# Fitting a helical minibinder to centromere protein K

The surface this binder covers on centromere protein K (isoform 3, from Amniota) is long and mostly helical, with nonpolar side chains flanked by lysines and glutamates.

Target sequence: MVLSTIQSKNEKLKEDLEREQQWLDEQQQILDTLNVLNSDVENQVVTLTESRIFNELTTKIRGIKEFKEKLLLTLGAFLDNHFPLPEASTPKKRKNIQDSNAQLITLNEILEMLINRMFDVPHDPYVKIRDSFWPPYIELLLRYGIALRHPEDPSQIRTSCMVGACGDQKSHH

Starting sequence of the 83-residue minibinder: KDDEDDDDADFDDDENRDEIEDLEEEIEWFEHWTEIIWEIMDMFEESLGPPEREEFWKKIQDLKEEFIEEDRAEDEDEDEDDG

This is the structural model for those sequences.
């Protein structure tokens, strides 16, 4: 009577213990799954962040390159309109000036050489004046203060704009 | 300009970090390039007459706004810069 009641209660407690143990195992599996998922999410966030930064920088570099090319084309068109090479009296033959090594180069090409030299070799930014440089262009650049002569060798010129301190912070109207 | 220049959370890949730093230096290099071109254009401003000066500066302003607009469109709309 009492013994059979106790045995029935003991068997029920054993079943409850097994059920709780199984529930605990399931919670452990859920926790393990969540830890793995959290680690995967953290790795994905790191990877996406680095890829996004890299893509942003690459896109900015492309935009800056295109902007630079448009600026140079605009400057080149302006300089060609206002300061053409001297052989304009026979315009058809002078279209190939840029192809000739012994021929004169445009003012825009001279400026590009000066600017590139300053970036490539900032501690020695001078370019030797060549036979392809039309002397009136050199005089123009010096008169406007865009170029400076080397203090010891007047056959060398540089851009007046300096690396690292390019342009005043105080803009002049 | 942003004054943030430190990312202290991610240090697991030094090679990726070096590549990002190289790209950032390249951007600074090209930004200096555009500033020098801008100054050269300013030096030639005195050779322009009033109508040509106005047209020249309008063209330059349009290029600047086009550059800013492309940068803004990348930030606002799509994750991909597919035009």
């Amino acid at each position: 009577m009492v013994l059979s009641t106790i045995q029935s209660k003991n068997e029920k407690l054993k079943e409850d213990l097994e059920r709780e143990q199984q529930w605990l195992d399931e919670q452990q599996q859920i926790l393990d799954t969540l830890n793995v998922l959290n680690s995967d999410v953290e790795n994905q966030v790191v990877t996406l962040t680095e890829s996004r930064i890299f893509n942003e920088l690459t896109t900015k570099i492309r935009g800056i390159k295109e902007f630079k090319e448009k600026l140079l084309l605009t400057l080149g068109a302006f300089l060609d309109n206002h300061f053409p090479l001297p052989e304009a009296s026979t315009p058809k033959k002078r279209k190939n000036i840029q192809d000739s090594n012994a021929q004169l180069i445009t003012l825009n090409e001279i400026l590009e050489m000066l600017i590139n030299r300053m970036f490539d070799v900032p501690h020695d930014p001078y370019v030797k004046i060549r036979d392809s440089f039309w002397p009136p262009y050199i005089e123009l650049l010096l008169r406007y203060g865009i170029a400076l002569r080397h203090p010891e060798d007047p056959s060398q010129i540089r851009t007046s704009c300096m690396v690292g301190a390019c342009g005043d912070q105080k803009s002049h109207h | 300009k942003d004054d943030e220049d430190d990312d202290d959370a991610d240090f697991d890949d030094d090679e990726n970090r070096d590549e990002i730093e190289d790209l950032e230096e390249e951007i600074e290099w090209f930004e200096h390039w555009t500033e020098i071109i801008w100054e050269i254009m300013d030096m030639f401003e005195e050779s322009l007459g009033p109508p040509e000066r106005e047209e020249f500066w309008k063209k330059i302003q349009d290029l600047k706004e086009e550059f800013i607009e492309e940068d803004r469109a990348e930030d606002e709309d799509e994750d991909e810069d597919d035009g």

All structures and binding changes here are computed predictions, not measurements. Each mutant is compared with the parent sequence, meaning the best design so far. Substitutions are always in the binder, which starts without a reliably modelled position on the target.

1. What happens when Ile36 goes to Lys and Met43 to Gln? Both lie in the first helix, with no dependable contacts. Predicted binding stays about level. The more polar mutant has no settled placement either, so the parent sequence stays.

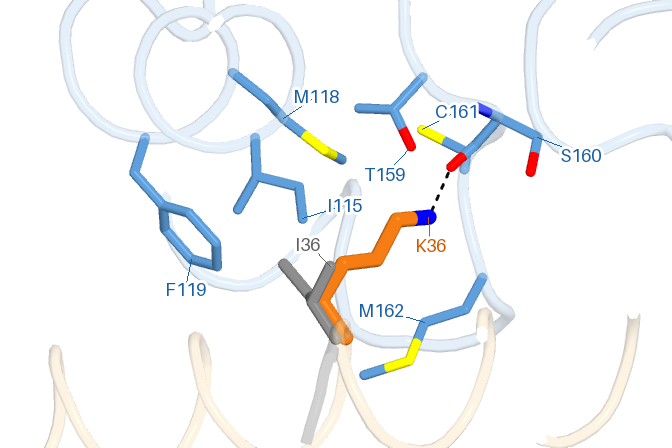
Ile36 to Lys near target Ile115, Met118 and Phe119, with the old side chain gray, the new one orange and target residues blue. Only one of the repeated predictions is pictured each time, with dashes for its possible hydrogen bonds; the description keeps to bonds found in a majority of the models.

2. Does changing Glu35 to Asp matter? This first-helix residue also has no established partner. Predicted affinity hardly moves. Shortening the acid leaves the binder's position uncertain, and Glu35 remains.

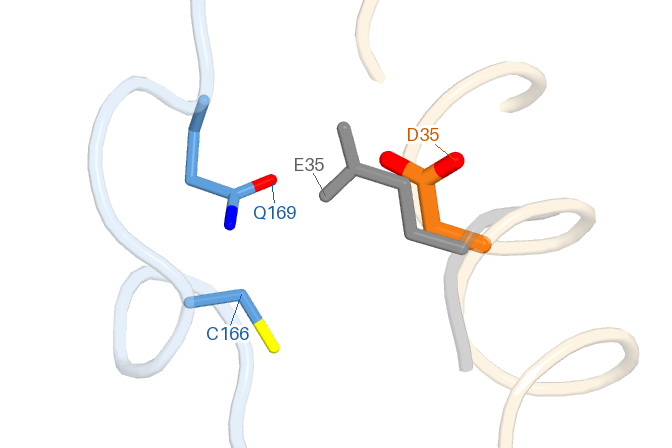
Glu35 to Asp, with target Cys166 and Gln169.

3. What about Leu23 to His with Leu63 to Ile? The leucines sit one in each helix, and neither has contacts that can be trusted. No real change in binding is predicted. The docking remains unresolved, and both leucines stay.

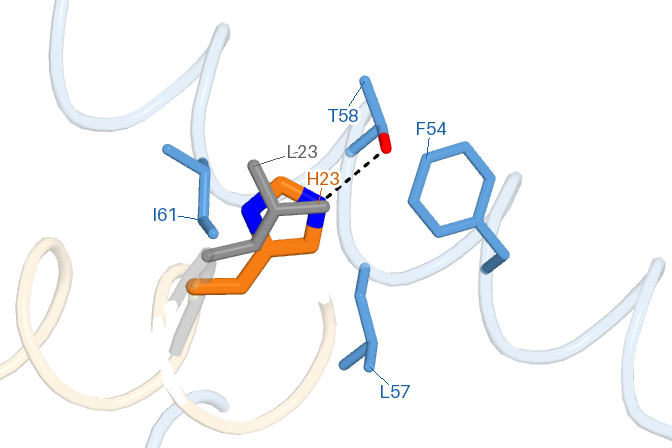
Leu23 to His near target Phe54, Leu57 and Ile61, with the old binder superimposed on the new pose.

4. How does Phe30 to Leu fare? The ring sits in the first helix, again without a defined partner. This mutant is expected to be a stronger binder. It has a credible pose, with Leu30 against target Ile61, Ile64 and Lys65. A compact, branched side chain probably fits there more easily than a rigid ring. Leu30 enters the parent sequence.

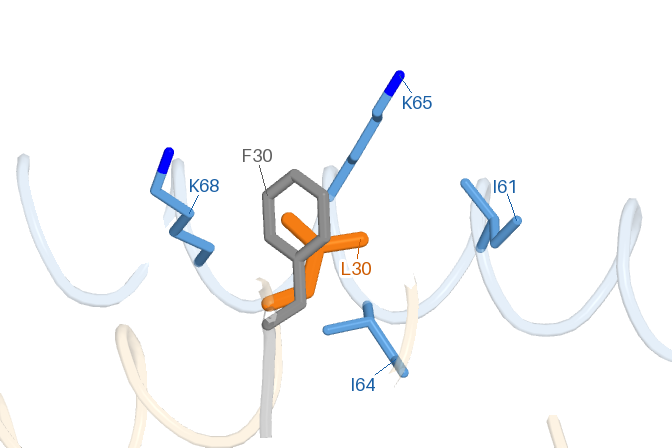
Phe30 to Leu, with target Ile61, Ile64, Lys65 and Lys68.

5. What follows from Trp33 to Tyr and Glu52 to Ala? Trp33 rests on target Lys68, Leu72, Ile115 and Phe119, while Glu52, in the second helix, grazes His82. The pair is predicted to stabilize the complex, and both are carried forward. Tyr33 gives up Leu72 but hydrogen-bonds to target Asn116, and binder Phe44 picks up target Leu111. Ala52 still only brushes His82. A ring that can both pack and hydrogen-bond is a plausible explanation, though the substitutions are not tested separately.

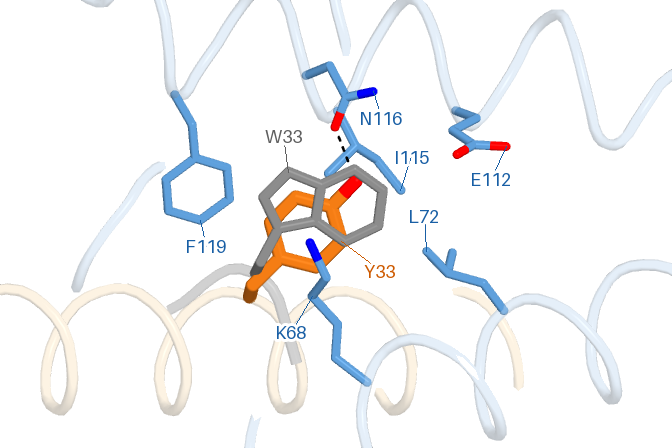
Trp33 to Tyr, with target Lys68, Leu72, Ile115, Asn116 and Phe119.

6. What does Leu30 to Trp do? The leucine lies against target Ile61, Ile64 and Lys65. Predicted affinity decreases. Trp30 reaches Lys68 but loses Ile61, suggesting that this site suits an aromatic ring poorly, as with the original Phe. Leu30 stays.

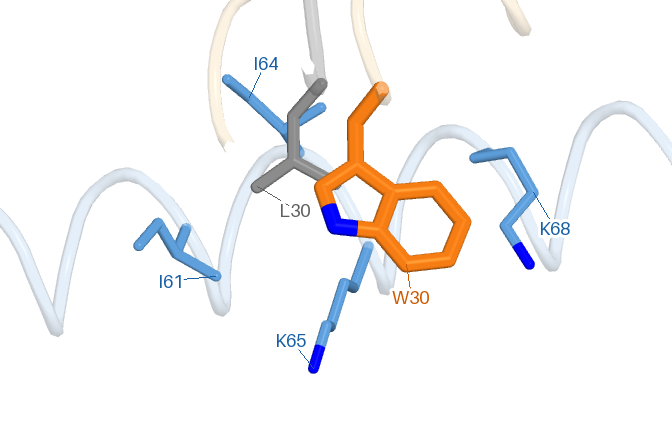
Leu30 to Trp, with target Ile61, Ile64, Lys65 and Lys68.

7. How do Ile20 to Val and Glu26 to Lys behave together? In the first helix, Ile20 contacts target Ile53 and Leu57, while Glu26 touches Ile61 and forms a salt bridge with Lys65. The result is a predicted loss, and the pair is dropped. The shorter Val20 trades both partners for Phe54. Lys26 keeps Ile61 but brings a positive charge near Lys65. Reduced packing, repulsion or both could be responsible.

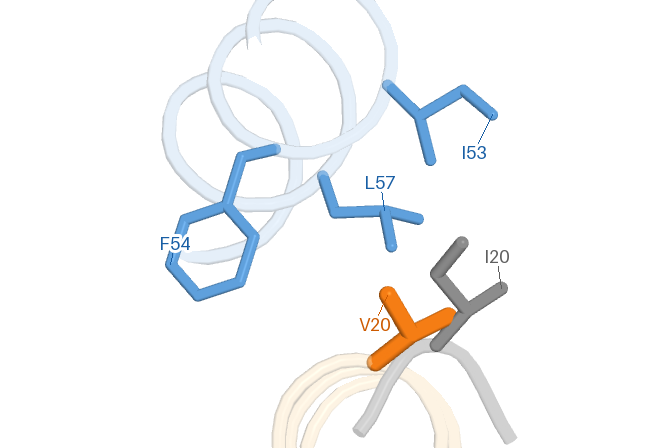
Ile20 to Val, with target Ile53, Phe54 and Leu57.

8. What is the effect of Glu66 to Asp? From the second helix, Glu66 makes a salt bridge with target Lys70. Predicted binding is essentially unchanged. The shorter Asp holds no lasting contact, so the bridge probably contributes little. The parent sequence keeps Glu66.

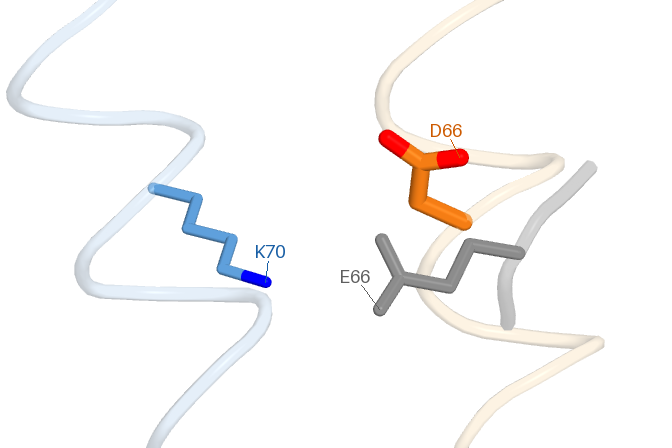
Glu66 to Asp, with target Lys70.

9. What if Trp29 becomes Glu and Ile37 becomes Leu? Along the first helix, Trp29 leans on target Phe119, and Ile37 on Leu71 and Leu72. The mutant is expected to bind about as well and is not adopted. Leu37, an isomer of the old residue, preserves both contacts. Glu29 scarcely reaches Phe119, hinting that the ring here is dispensable.

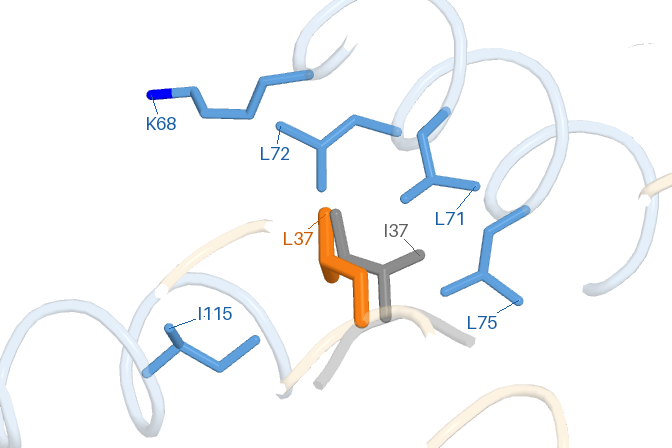
Ile37 to Leu, with target Leu71, Leu72, Leu75 and Ile115.

10. Where do Glu19 to Val and Phe56 to Asn lead? Glu19, in the first helix, skims target Phe54, and Phe56, in the second, sits against Phe78. Predicted affinity holds steady, so neither is kept. Val19 settles against Phe54, while Asn56 only grazes Thr74 and Phe78. Binder Asp71 gains a salt bridge to target Lys60 as binder Glu66 loses its bridge to Lys70. These shifts may cancel out.

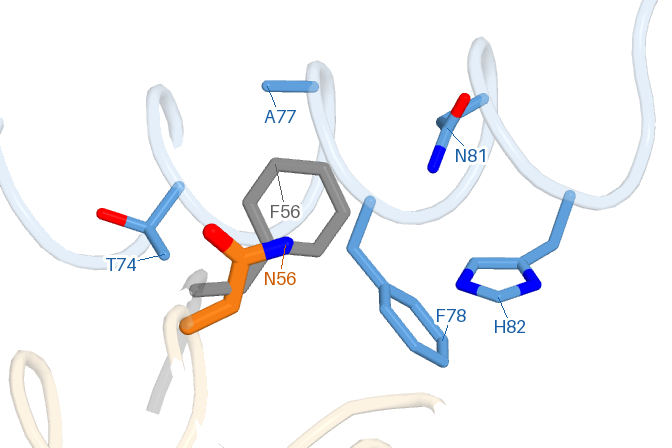
Phe56 to Asn, with target Thr74, Phe78 and His82.

11. Does Lys59 to Ala make a difference? This second-helix lysine lies against target Thr74. The prediction shows neither gain nor loss. Alanine nearly loses the contact, which suggests it is a minor one. Lys59 remains.

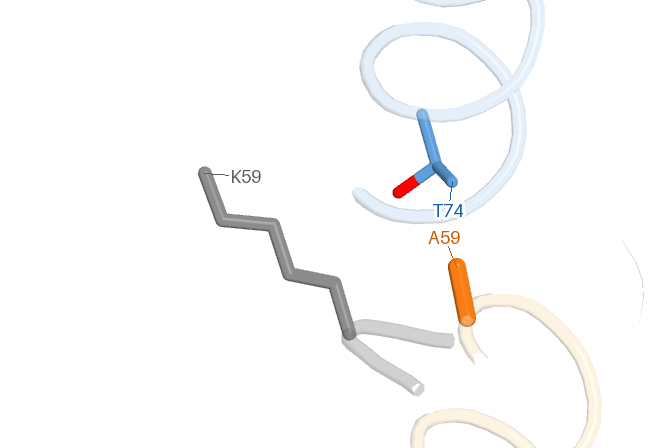
Lys59 to Ala, with target Thr74.

12. What happens when Leu30 and Leu48 both become Lys? Leu30 contacts target Ile61, Ile64 and Lys65, while Leu48, in the loop between the helices, meets Phe78 and Phe83. The pair is predicted to weaken binding greatly and is discarded. The binder no longer has a reliable placement. Pushing charges into two largely nonpolar sites is the likely cause, though the share of each is unknown.

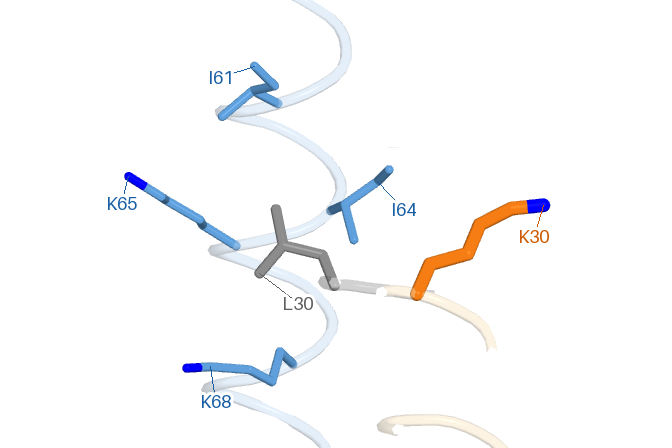
Leu30 to Lys superimposed on the parent's pose, with target Ile61, Ile64, Lys65 and Lys68.

13. How about Glu45 to Ala with Ala52 back to Glu? Glu45, late in the first helix, has no persistent target contact, and Ala52 just brushes target His82. Predicted affinity increases, and both join the parent sequence. Ala45 still has no steady partner and Glu52 only grazes His82, so the contacts do not explain the gain.

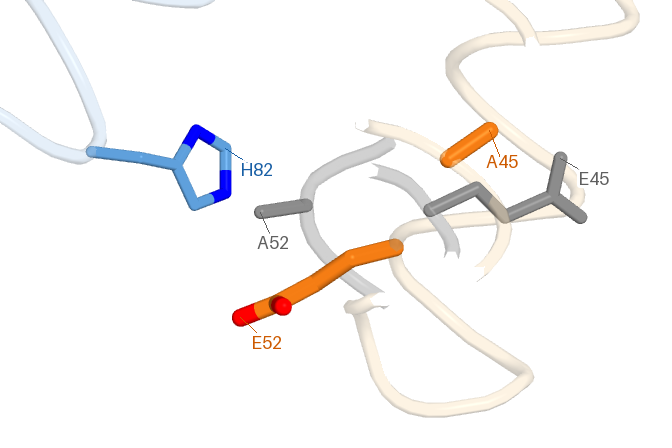
Ala52 to Glu and Glu45 to Ala, with target His82 and the old binder superimposed on the new pose.

14. What comes of Glu26 to Arg and Trp38 to Phe? Glu26 touches target Ile61 and pairs with Lys65, while Trp38, in the first helix, rests on Leu71. Predicted binding is much the same, and the parent sequence stands. Arg26 keeps Ile61 but faces the like charge of Lys65. Phe38 contacts both Leu71 and Phe67, while binder Thr34 loses Phe67. Either the charge reversal costs little or the smaller ring offsets it.

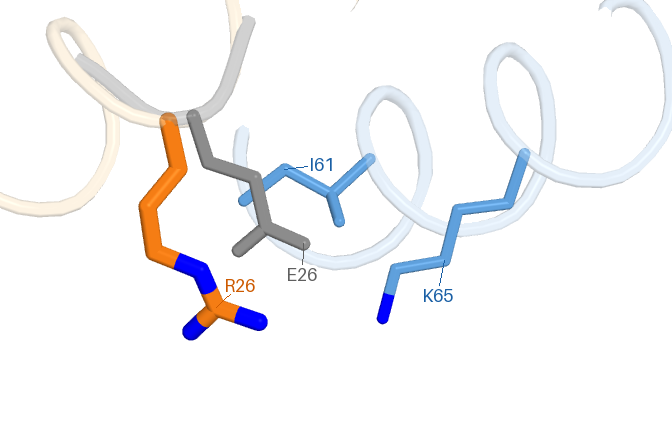
Glu26 to Arg, with target Ile61 and Lys65.

15. What does Trp38 to Leu do alone? The tryptophan's one partner is target Leu71. The substitution is predicted to strengthen binding and is kept. Leu38 holds the same contact, and binder Phe44 gains target Leu140. Removing bulk may let the helix seat more closely.

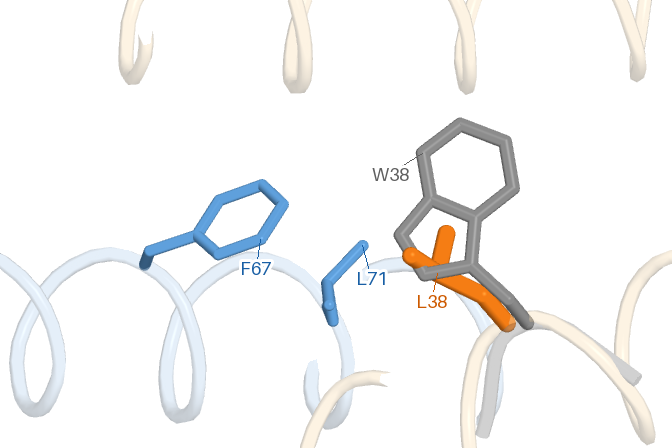
Trp38 to Leu, with target Phe67 and Leu71.

16. Does Ala9 to Glu change anything? Ala9 lies early in the first helix, with no steady target contact. Predicted affinity stays about where it was. Glu9 finds no partner either, probably because it is too far away, and Ala9 remains.

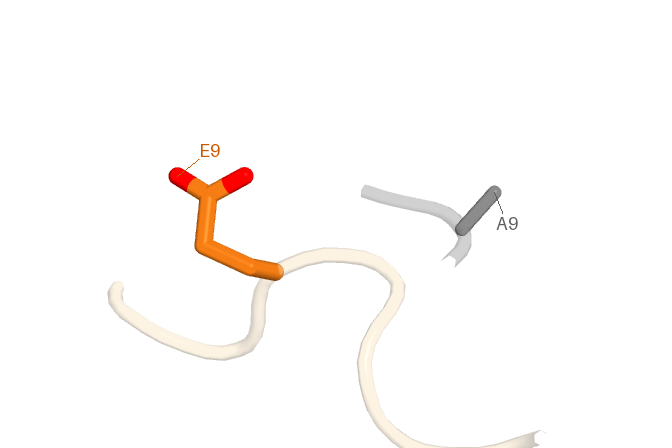
Ala9 to Glu, with the old binder superimposed on the new pose and no target residue near enough to draw.

The best design is mutant 15, which carries Phe30 to Leu, Trp33 to Tyr, Trp38 to Leu and Glu45 to Ala. Its interface is confidently modelled, and it is expected to be a far stronger binder than the starting design.

Final sequence: KDDEDDDDADFDDDENRDEIEDLEEEIEWLEHYTEIILEIMDMFAESLGPPEREEFWKKIQDLKEEFIEEDRAEDEDEDEDDG

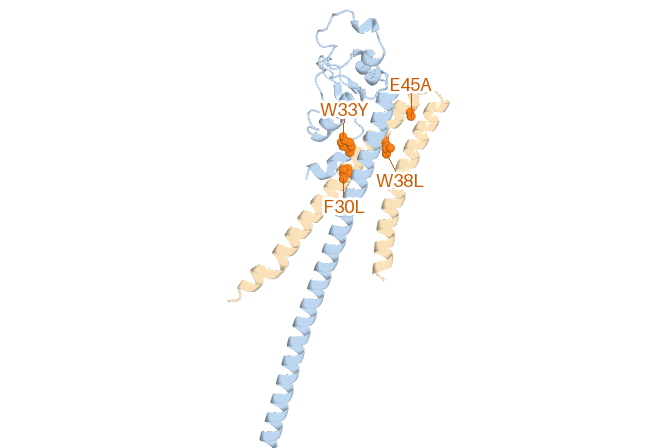
The final complex, with the target pale blue, the binder pale orange and side chains that differ from the start as orange spheres.

For this target, the predictions favor a long nonpolar stripe on the binder's first helix. Ile20, Leu23, Ile27 and Leu30 cover the target from Ile53 to Lys65, and Ile37, Leu38 and Met41 gather around target Leu71. Binder Phe44 sits among target Phe78, Phe83, Leu111, Leu140 and Tyr144, with binder Ile40 and Leu48 nearby, although positions 40 and 44 are never varied. The second helix adds Leu63 and Phe67.

The clearest predicted preferences are for leucine over an aromatic ring at position 30, and over tryptophan at 38. Tyrosine appears to suit position 33, where it can pack and hydrogen-bond to target Asn116. The contacts of binder Lys59 and Glu66 seem to matter little. Besides bulky rings at 30 and 38, the predictions favor avoiding lysines together at 30 and 48, and a shorter residue at 20 combined with lysine at 26.